The starting design is a nanobody set against an HPr-rel-A system PqqD family protein from Betaproteobacteria.

Target sequence: MWHLTADTLVYAPASEEAAVIYNTASGDTHLVNALAAQVISLLGSTAASTDILLDRIADQYPAPPDPELLQVLESTLADLHRLDLITETSA

Starting nanobody: QVQLQESGGGLVQAGGSLRLSCAASGSISSFYLTTWYRQAPGKQREWVATMFSSGRTYYASSVEGRFTLSRDNAKNTVYLQMNSLKPEDTAVYYCNLSSSIFDYWGQGTQVTVSS

Predicted structure:
């Protein structure tokens, strides 16, 4: 299960293409792409597994589903985690 | 930090061909998605084509069979080959390269197809 970290504040995007994310512990501001913004928006509502995130993102992606989309999502999740914007718990 | 410059647009008669280029200031081999969009005056931006890092490509039905995505990693350049052009293809074409959490956009290049 993925969660926003307690230090993450989400600024709603002006468009569907990007979001501004604040980390309150570091003071850092991040402008992230549409995919990352969508992940953060979904996690702002509720915690979600990678599989649930993949289903939601695949529905909105204009190209037909491709096996590589999971790898793209996993890379997005890893980078958001490295920036301390999300965290994963096993439960 | 990656900057994109699109080129190859112009005026062409229906049935003609153009090749759009999107040159990147850095390596493109690390990007997961290469996408072209287009926007005609007064219309919403339309998805045209996507290439995944595997090389698999997908096209909008309106262009499938006529347009071909390719890339040249040595030149850090992505191409959109547009054949059998129609007046309906007239638009500003935008190249987009996506990494895991960042997108990079070109400025757009105008394509005009006369009847």
């Amino acid at each position: 299960m993925w969660h926003l970290t307690a230090d993450t504040l989400v600024y709603a995007p002006a468009s569907e293409e990007a979001a501004v994310i604040y980390n309150t512990a570091s003071g850092d501001t991040h402008l992230v792409n549409a995919l990352a913004a969508q992940v953060i928006s979904l996690l702002g509502s509720t915690a979600a597994s990678t599989d649930i995130l993949l289903d939601r993102i695949a529905d909105q992606y204009p190209a037909p589903p491709d096996p590589e989309l999971l790898q793209v999502l996993e890379s997005t999740l890893a980078d958001l985690h490295r920036l301390d914007l999300i965290t994963e718990t096993s439960a | 930090q990656v900057q994109l410059q699109e080129s190859g647009g112009g005026l062409v008669q229906a049935g003609g061909s153009l090749r759009l280029s999107c040159a990147a200031s850095g390596s493109i081999s690390s990007f997961y998605l290469t996408t072209w969009y287009r926007q005609a005056p007064g219309k919403q931006r339309e998805w045209v084509a996507t290439m995944f890092s595997s090389g698999r490509t997908y096209y909008a039905s309106s262009v499938e069979g006529r347009f071909t995505l390719s890339r040249d990693n040595a030149k850090n350049t992505v191409y959109l080959q547009m054949n059998s052009l129609k007046p309906e293809d007239t638009a500003v074409y935008y190249c987009n390269l996506s990494s895991s959490i960042f997108d990079y956009w070109g400025q757009g290049t105008q394509v005009t197809v006369s009847s």

Residues are numbered sequentially along each chain, not by an antibody scheme. All structures and all gains or losses in binding described here are computed, with no measurement to confirm them.

The nanobody's CDR2 meets a proline-rich target loop and its acidic end. Binder Y58 and R56 engage target D66, binder S53 and S54 hydrogen-bond to target E68, and binder F52 rests against both acids. In CDR1, Y32 lies on the target helix at V72 and S75, and L33 touches target Y61. CDR3 reaches between target N33 and the helical stretch from S75 to L80. From the framework, W47 covers target P62 and A63, and R45 forms a salt bridge with target E17.

Each step mutates the incumbent, the best design so far, which is replaced only by a better predicted binder.

The first step combines R56S and D103F, and the result is a much poorer predicted binder. In the incumbent, R56 forms a salt bridge with target D66, and D103 hydrogen-bonds to target N33. Serine lacks the charge for the former and phenylalanine the polar atoms for the latter. The variant cannot be placed reliably on the target, and either loss could be responsible.

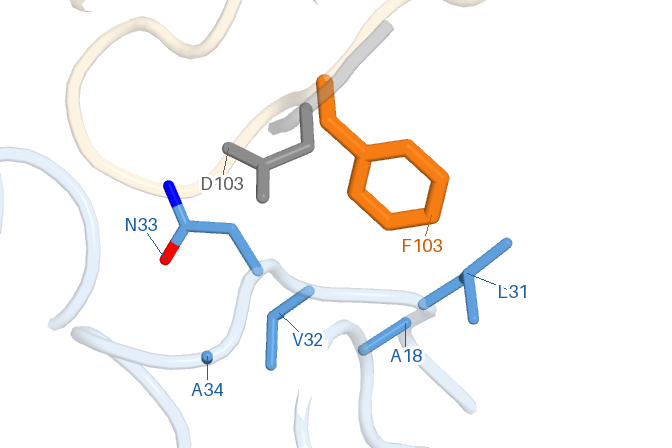
Binder mutation D103F near target L31, V32 and N33, with the old side chain in gray, the new one in orange and target residues in blue. Each close-up shows one of several predicted models, with close polar atoms joined by dashes; a bond that most other predictions lack is treated as absent in the text.

F52L, made alone, gives a far poorer predicted binder. The binder's phenylalanine lies against target D66 and E68, and with leucine no dependable complex emerges. Since both side chains are hydrophobic, the position probably needs something more specific, such as the broad, flat face of a ring.

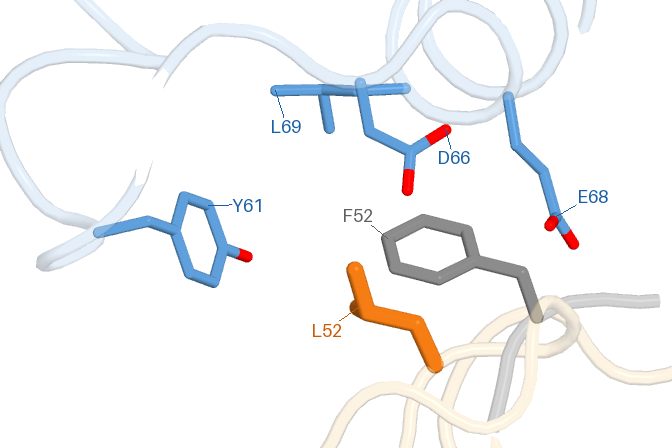
Binder mutation F52L beside target Y61, D66, E68 and L69.

With Y32Q, F52L and Y58T together, the nanobody is a much poorer predicted binder. The rings removed had touched the target at V72 and S75, at D66 and E68, and at A63, P64 and D66, respectively. The variant has no well-defined placement, but F52L alone has that effect, so the cost of the other two mutations is unknown.

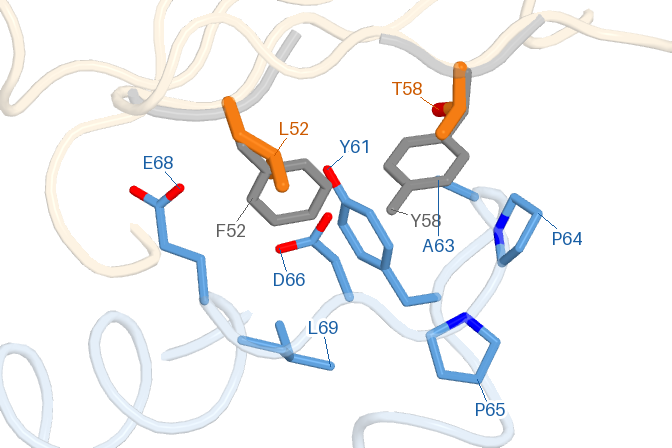
Binder mutations Y58T and F52L, laid onto the incumbent's pose, near target A63, P64, D66 and E68.

The next step, F52N with R56V and F102T, yields a far poorer predicted binder. Binder F102 only grazes target L31 and N33, whereas F52 and R56 both bear on target D66. Removing a ring and a positive charge there seems the likelier cause, although the new contacts are too uncertain to check.

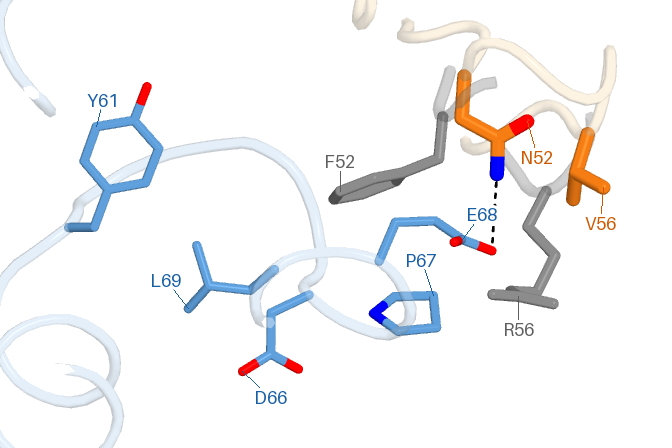
Binder mutations F52N and R56V around target D66, P67 and E68.

S53D, Y58F and D103N jointly make a much poorer predicted binder. No convincing arrangement with the target is found, leaving only chemical inference. Aspartate at binder position 53 would face the like charge of target E68, and F58 lacks the hydroxyl that bonds to target D66. N103 may also alter the hydrogen bond to target N33.

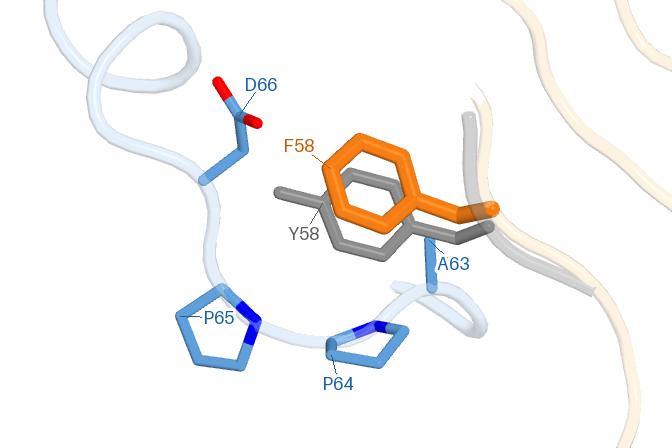
Binder mutation Y58F, laid onto the incumbent's pose, beside target A63, P64, P65 and D66.

Pairing F52W with S53R produces a better predicted binder, which becomes the incumbent. W52 keeps the contacts with target D66 and E68 and extends to Y61 and L69, while binder W47 gains target P64. R53 gives up the serine's hydrogen bonds and only brushes target E68 and Q71. The larger ring is a plausible source of the gain, but added positive charge near the acids could also help, and the step does not separate them.

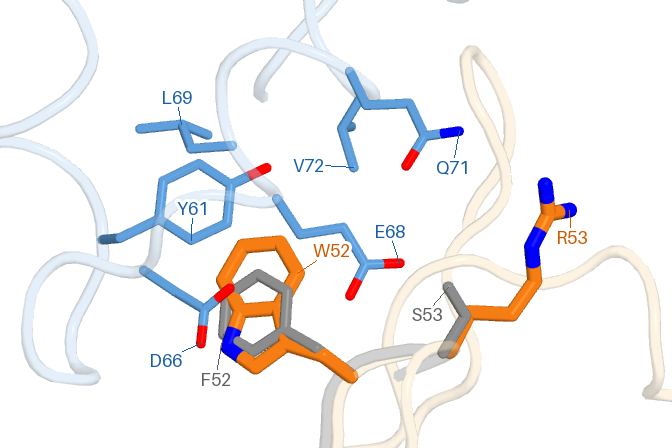
Binder mutations F52W and S53R among target Y61, D66, E68, L69 and Q71.

On this background, Y58M is a far poorer predicted binder. The tyrosine rests on target P64 and D66 and hydrogen-bonds to the latter. Flexible methionine offers neither a ring to lay against proline nor a hydroxyl for the carboxylate, which may be why the variant finds no reliable fit.

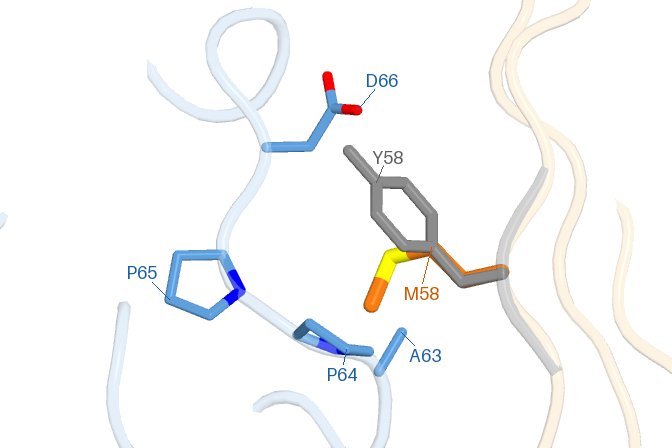
Binder mutation Y58M, laid onto the incumbent's pose, along the target loop from A63 to D66.

A much poorer predicted binder comes from W52K with S100Y. Lysine might seem suited to an acidic patch, but it cannot cover the surface that W52 spans between target Y61 and L69. Binder S100 sits close against the target helix and hydrogen-bonds to D79, where tyrosine may be too bulky. Without a trustworthy model of the complex, both explanations remain open.

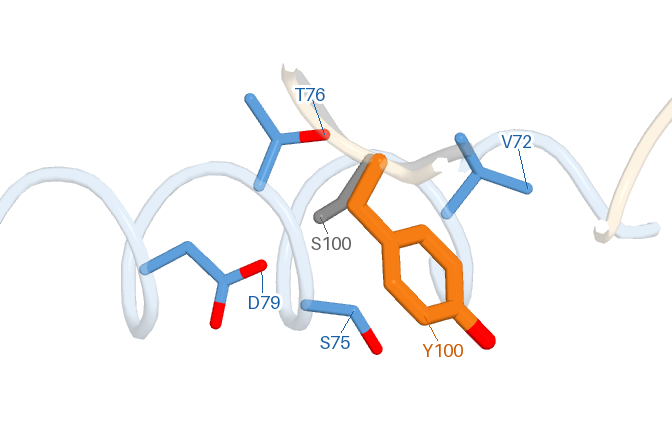
Binder mutation S100Y against target V72, S75, T76 and D79.

Y32F, S54K and F102M together give a better predicted binder, and all three are carried forward. F32 stays on target V72 and S75, though it loses the hydrogen bond to S75 and, in this model, the contact with Q71. K54 keeps the backbone bond to target E68 and trades the serine's side-chain bond for packing, bringing a positive charge near the acid. M102 remains marginal, skimming target L31, V32 and N33. Charge complementarity may contribute, but no single mutation can be credited.

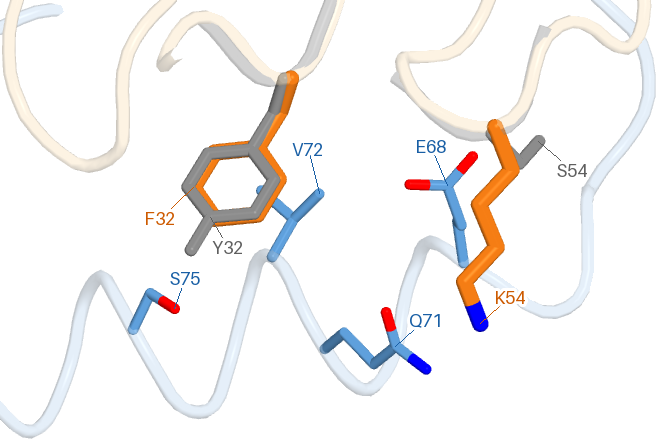
Binder mutations Y32F and S54K with target E68, Q71, V72 and S75.

Introducing T50Y, W52N and Y58I leaves a far poorer predicted binder. In the incumbent, T50 touches target A63, W52 spreads over target D66, E68, L69 and V72, and Y58 lines the proline-rich loop. How the variant would sit is unresolved, but a new ring at position 50 apparently cannot replace those removed, and it may itself crowd the loop.

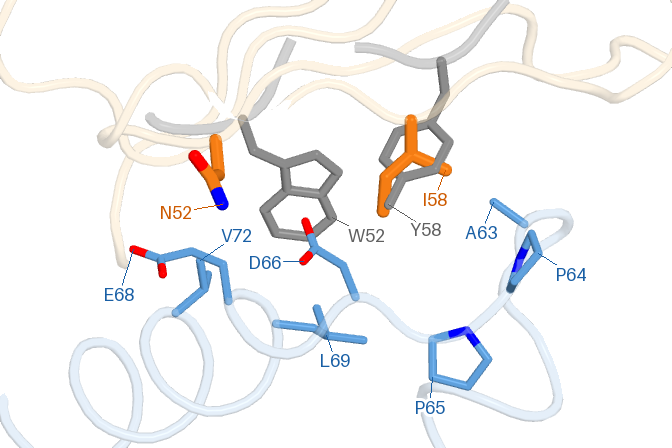
Binder mutations W52N and Y58I near target A63, P64, D66, E68, L69 and V72.

Y58F, now on its own, is a much poorer predicted binder. The ring still lies on target A63 and P64, but both the hydrogen bond and the packing with target D66 disappear. The two designs differ only by a hydroxyl, so its bond to the carboxylate appears to be an anchor of the interface. The same substitution was accommodated at binder position 32, where the partner was a neutral serine.

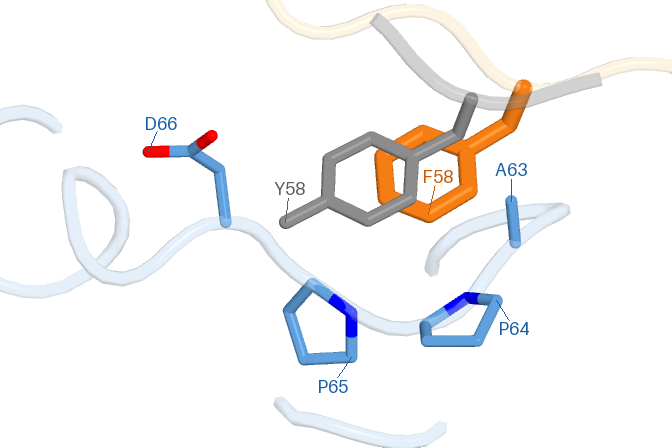
Binder mutation Y58F next to target A63, P64, P65 and D66.

R53T combined with S100G makes the nanobody a far poorer predicted binder. T53 retains the backbone bond to target E68 but carries no charge. G100 bonds through its backbone to target T76 and now N33, yet loses the hydrogen bond to D79 and the packing on S75. Nearby, binder S99 lets go of target N33 and binder I101 gains target V32. The lost D79 bond, a more flexible CDR3 and the missing charge could each contribute.

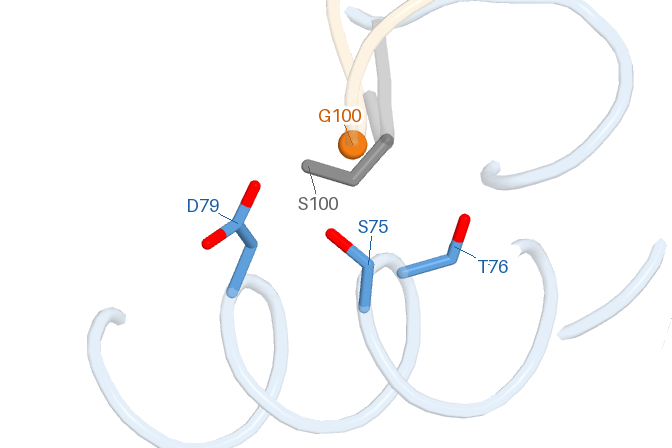
Binder mutation S100G beside target S75, T76 and D79.

The single mutation I101M gives a better predicted binder and a new incumbent. M101 preserves the backbone-to-backbone bond with target N33 and the packing on D79 and L80, but no longer touches A36 or T76. Binder S100 now rests on target T76, while binder W52 loses target V72. These contacts do not readily explain the gain, though an unbranched side chain may let CDR3 settle more comfortably against the helix.

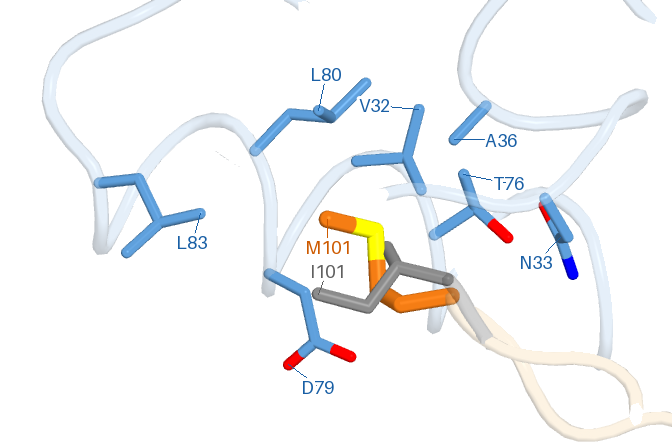
Binder mutation I101M among target N33, A36, T76, D79, L80 and L83.

S99R results in a poorer predicted binder. The backbone bond to target N33 survives, and the arginine side chain finds no partner. Binder M101 gains target L83, while binder F32 and M102 lose the contacts they make in the incumbent with target Q71 and L31. The long, charged side chain may disturb its neighbours while adding nothing itself.

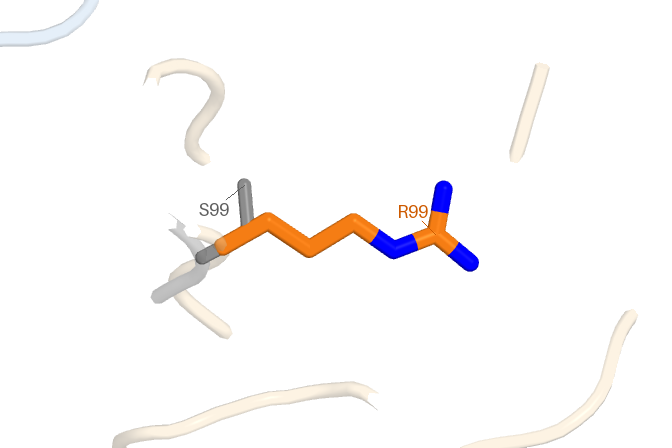
Binder mutation S99R, with no target residue close enough to be drawn.

Taken together, F32I, M101V and D103N produce a much poorer predicted binder. The incumbent's F32 covers target Q71, V72 and S75, its M101 reaches target D79 and L80, and its D103 bonds to target N33. Shorter, branched side chains may fit the helix badly, but the variant's position is uncertain and the three effects cannot be separated.

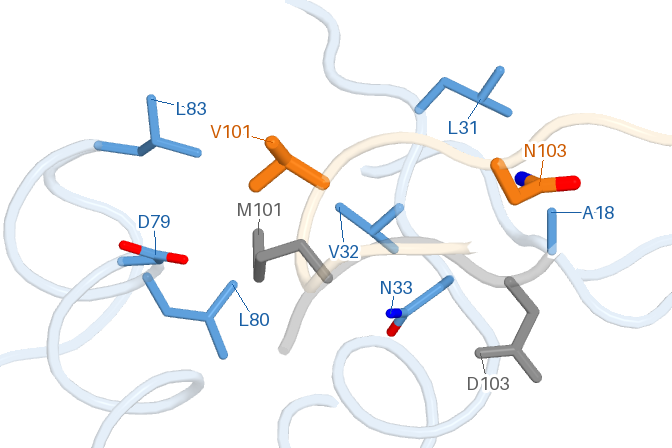
Binder mutations M101V and D103N near target V32, N33, D79, L80 and L83.

With R56L alone, the design is a poorer predicted binder. The salt bridge to target D66 gives way to a glancing contact from leucine. The charge pair therefore seems useful, although removing it costs less than removing the binder's Y58 hydroxyl from the same aspartate.

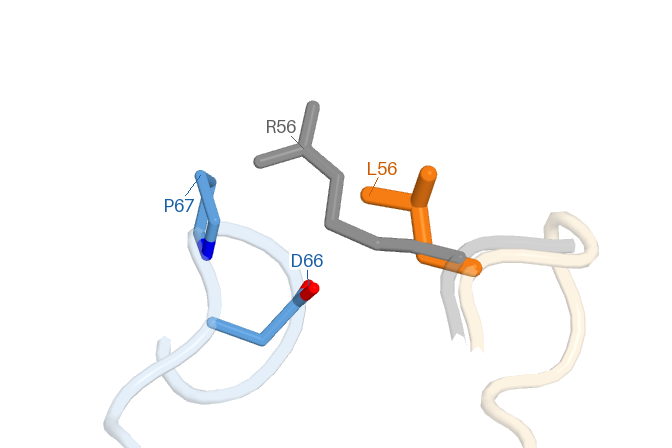
Binder mutation R56L beside target D66 and P67.

S98G turns out to be a poorer predicted binder. Neither serine nor glycine makes a lasting contact with the target here, yet the incumbent's salt bridge between binder R53 and target E68 is lost. The local contacts offer no explanation, and the effect may be indirect, perhaps through a looser CDR3.

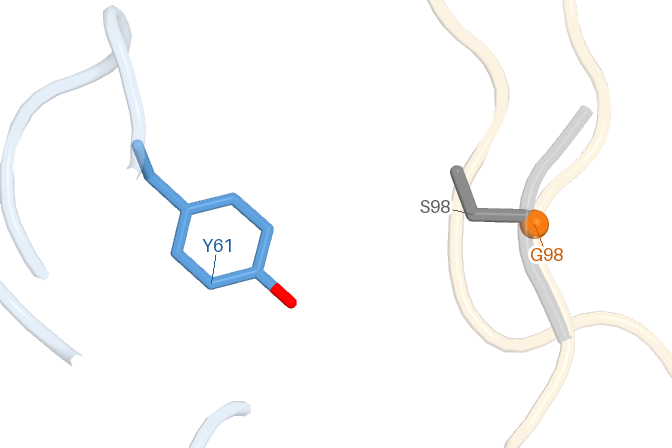
Binder mutation S98G with target Y61.

The best design overall is the one established by I101M, which also carries Y32F, F52W, S53R, S54K and F102M. It is a far better predicted binder than the starting nanobody, and its interface is modelled with confidence.

Final nanobody: QVQLQESGGGLVQAGGSLRLSCAASGSISSFFLTTWYRQAPGKQREWVATMWRKGRTYYASSVEGRFTLSRDNAKNTVYLQMNSLKPEDTAVYYCNLSSSMMDYWGQGTQVTVSS

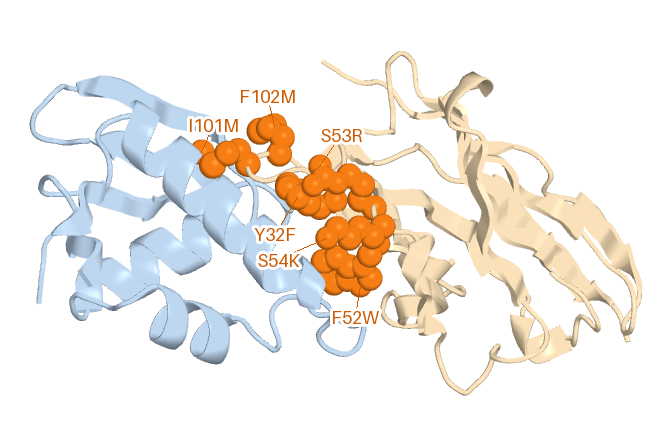
The whole final complex, with the target in pale blue, the binder in pale orange and the side chains that differ from the start as orange spheres.

Against this target, the predictions favor an aromatic, positively charged CDR2. Binder position 58 calls for tyrosine, with its ring on target A63 and P64 and its hydroxyl on D66. Position 52 calls for a broad ring, with tryptophan covering target D66, E68 and L69 in the best design. Arginine at 56 pairs with target D66, and binder R53 and K54 meet target E68, although neither of those two was tested alone.

Along the target helix, the favored binder has phenylalanine at 32, a small hydrogen-bonding serine at 100 facing target D79, and methionine at 101 against target D79 and L80. Target N33 is held by binder D103 and the backbone of binder residues 99 and 101. Of these side-chain preferences, only the methionine rests on a single mutation.

The predictions argue against replacing the ring at binder position 52 with leucine, removing the hydroxyl at 58 or neutralizing 56. They also disfavor arginine at 99 and glycine at 98, where even side chains with no steady hold on the target appear to matter.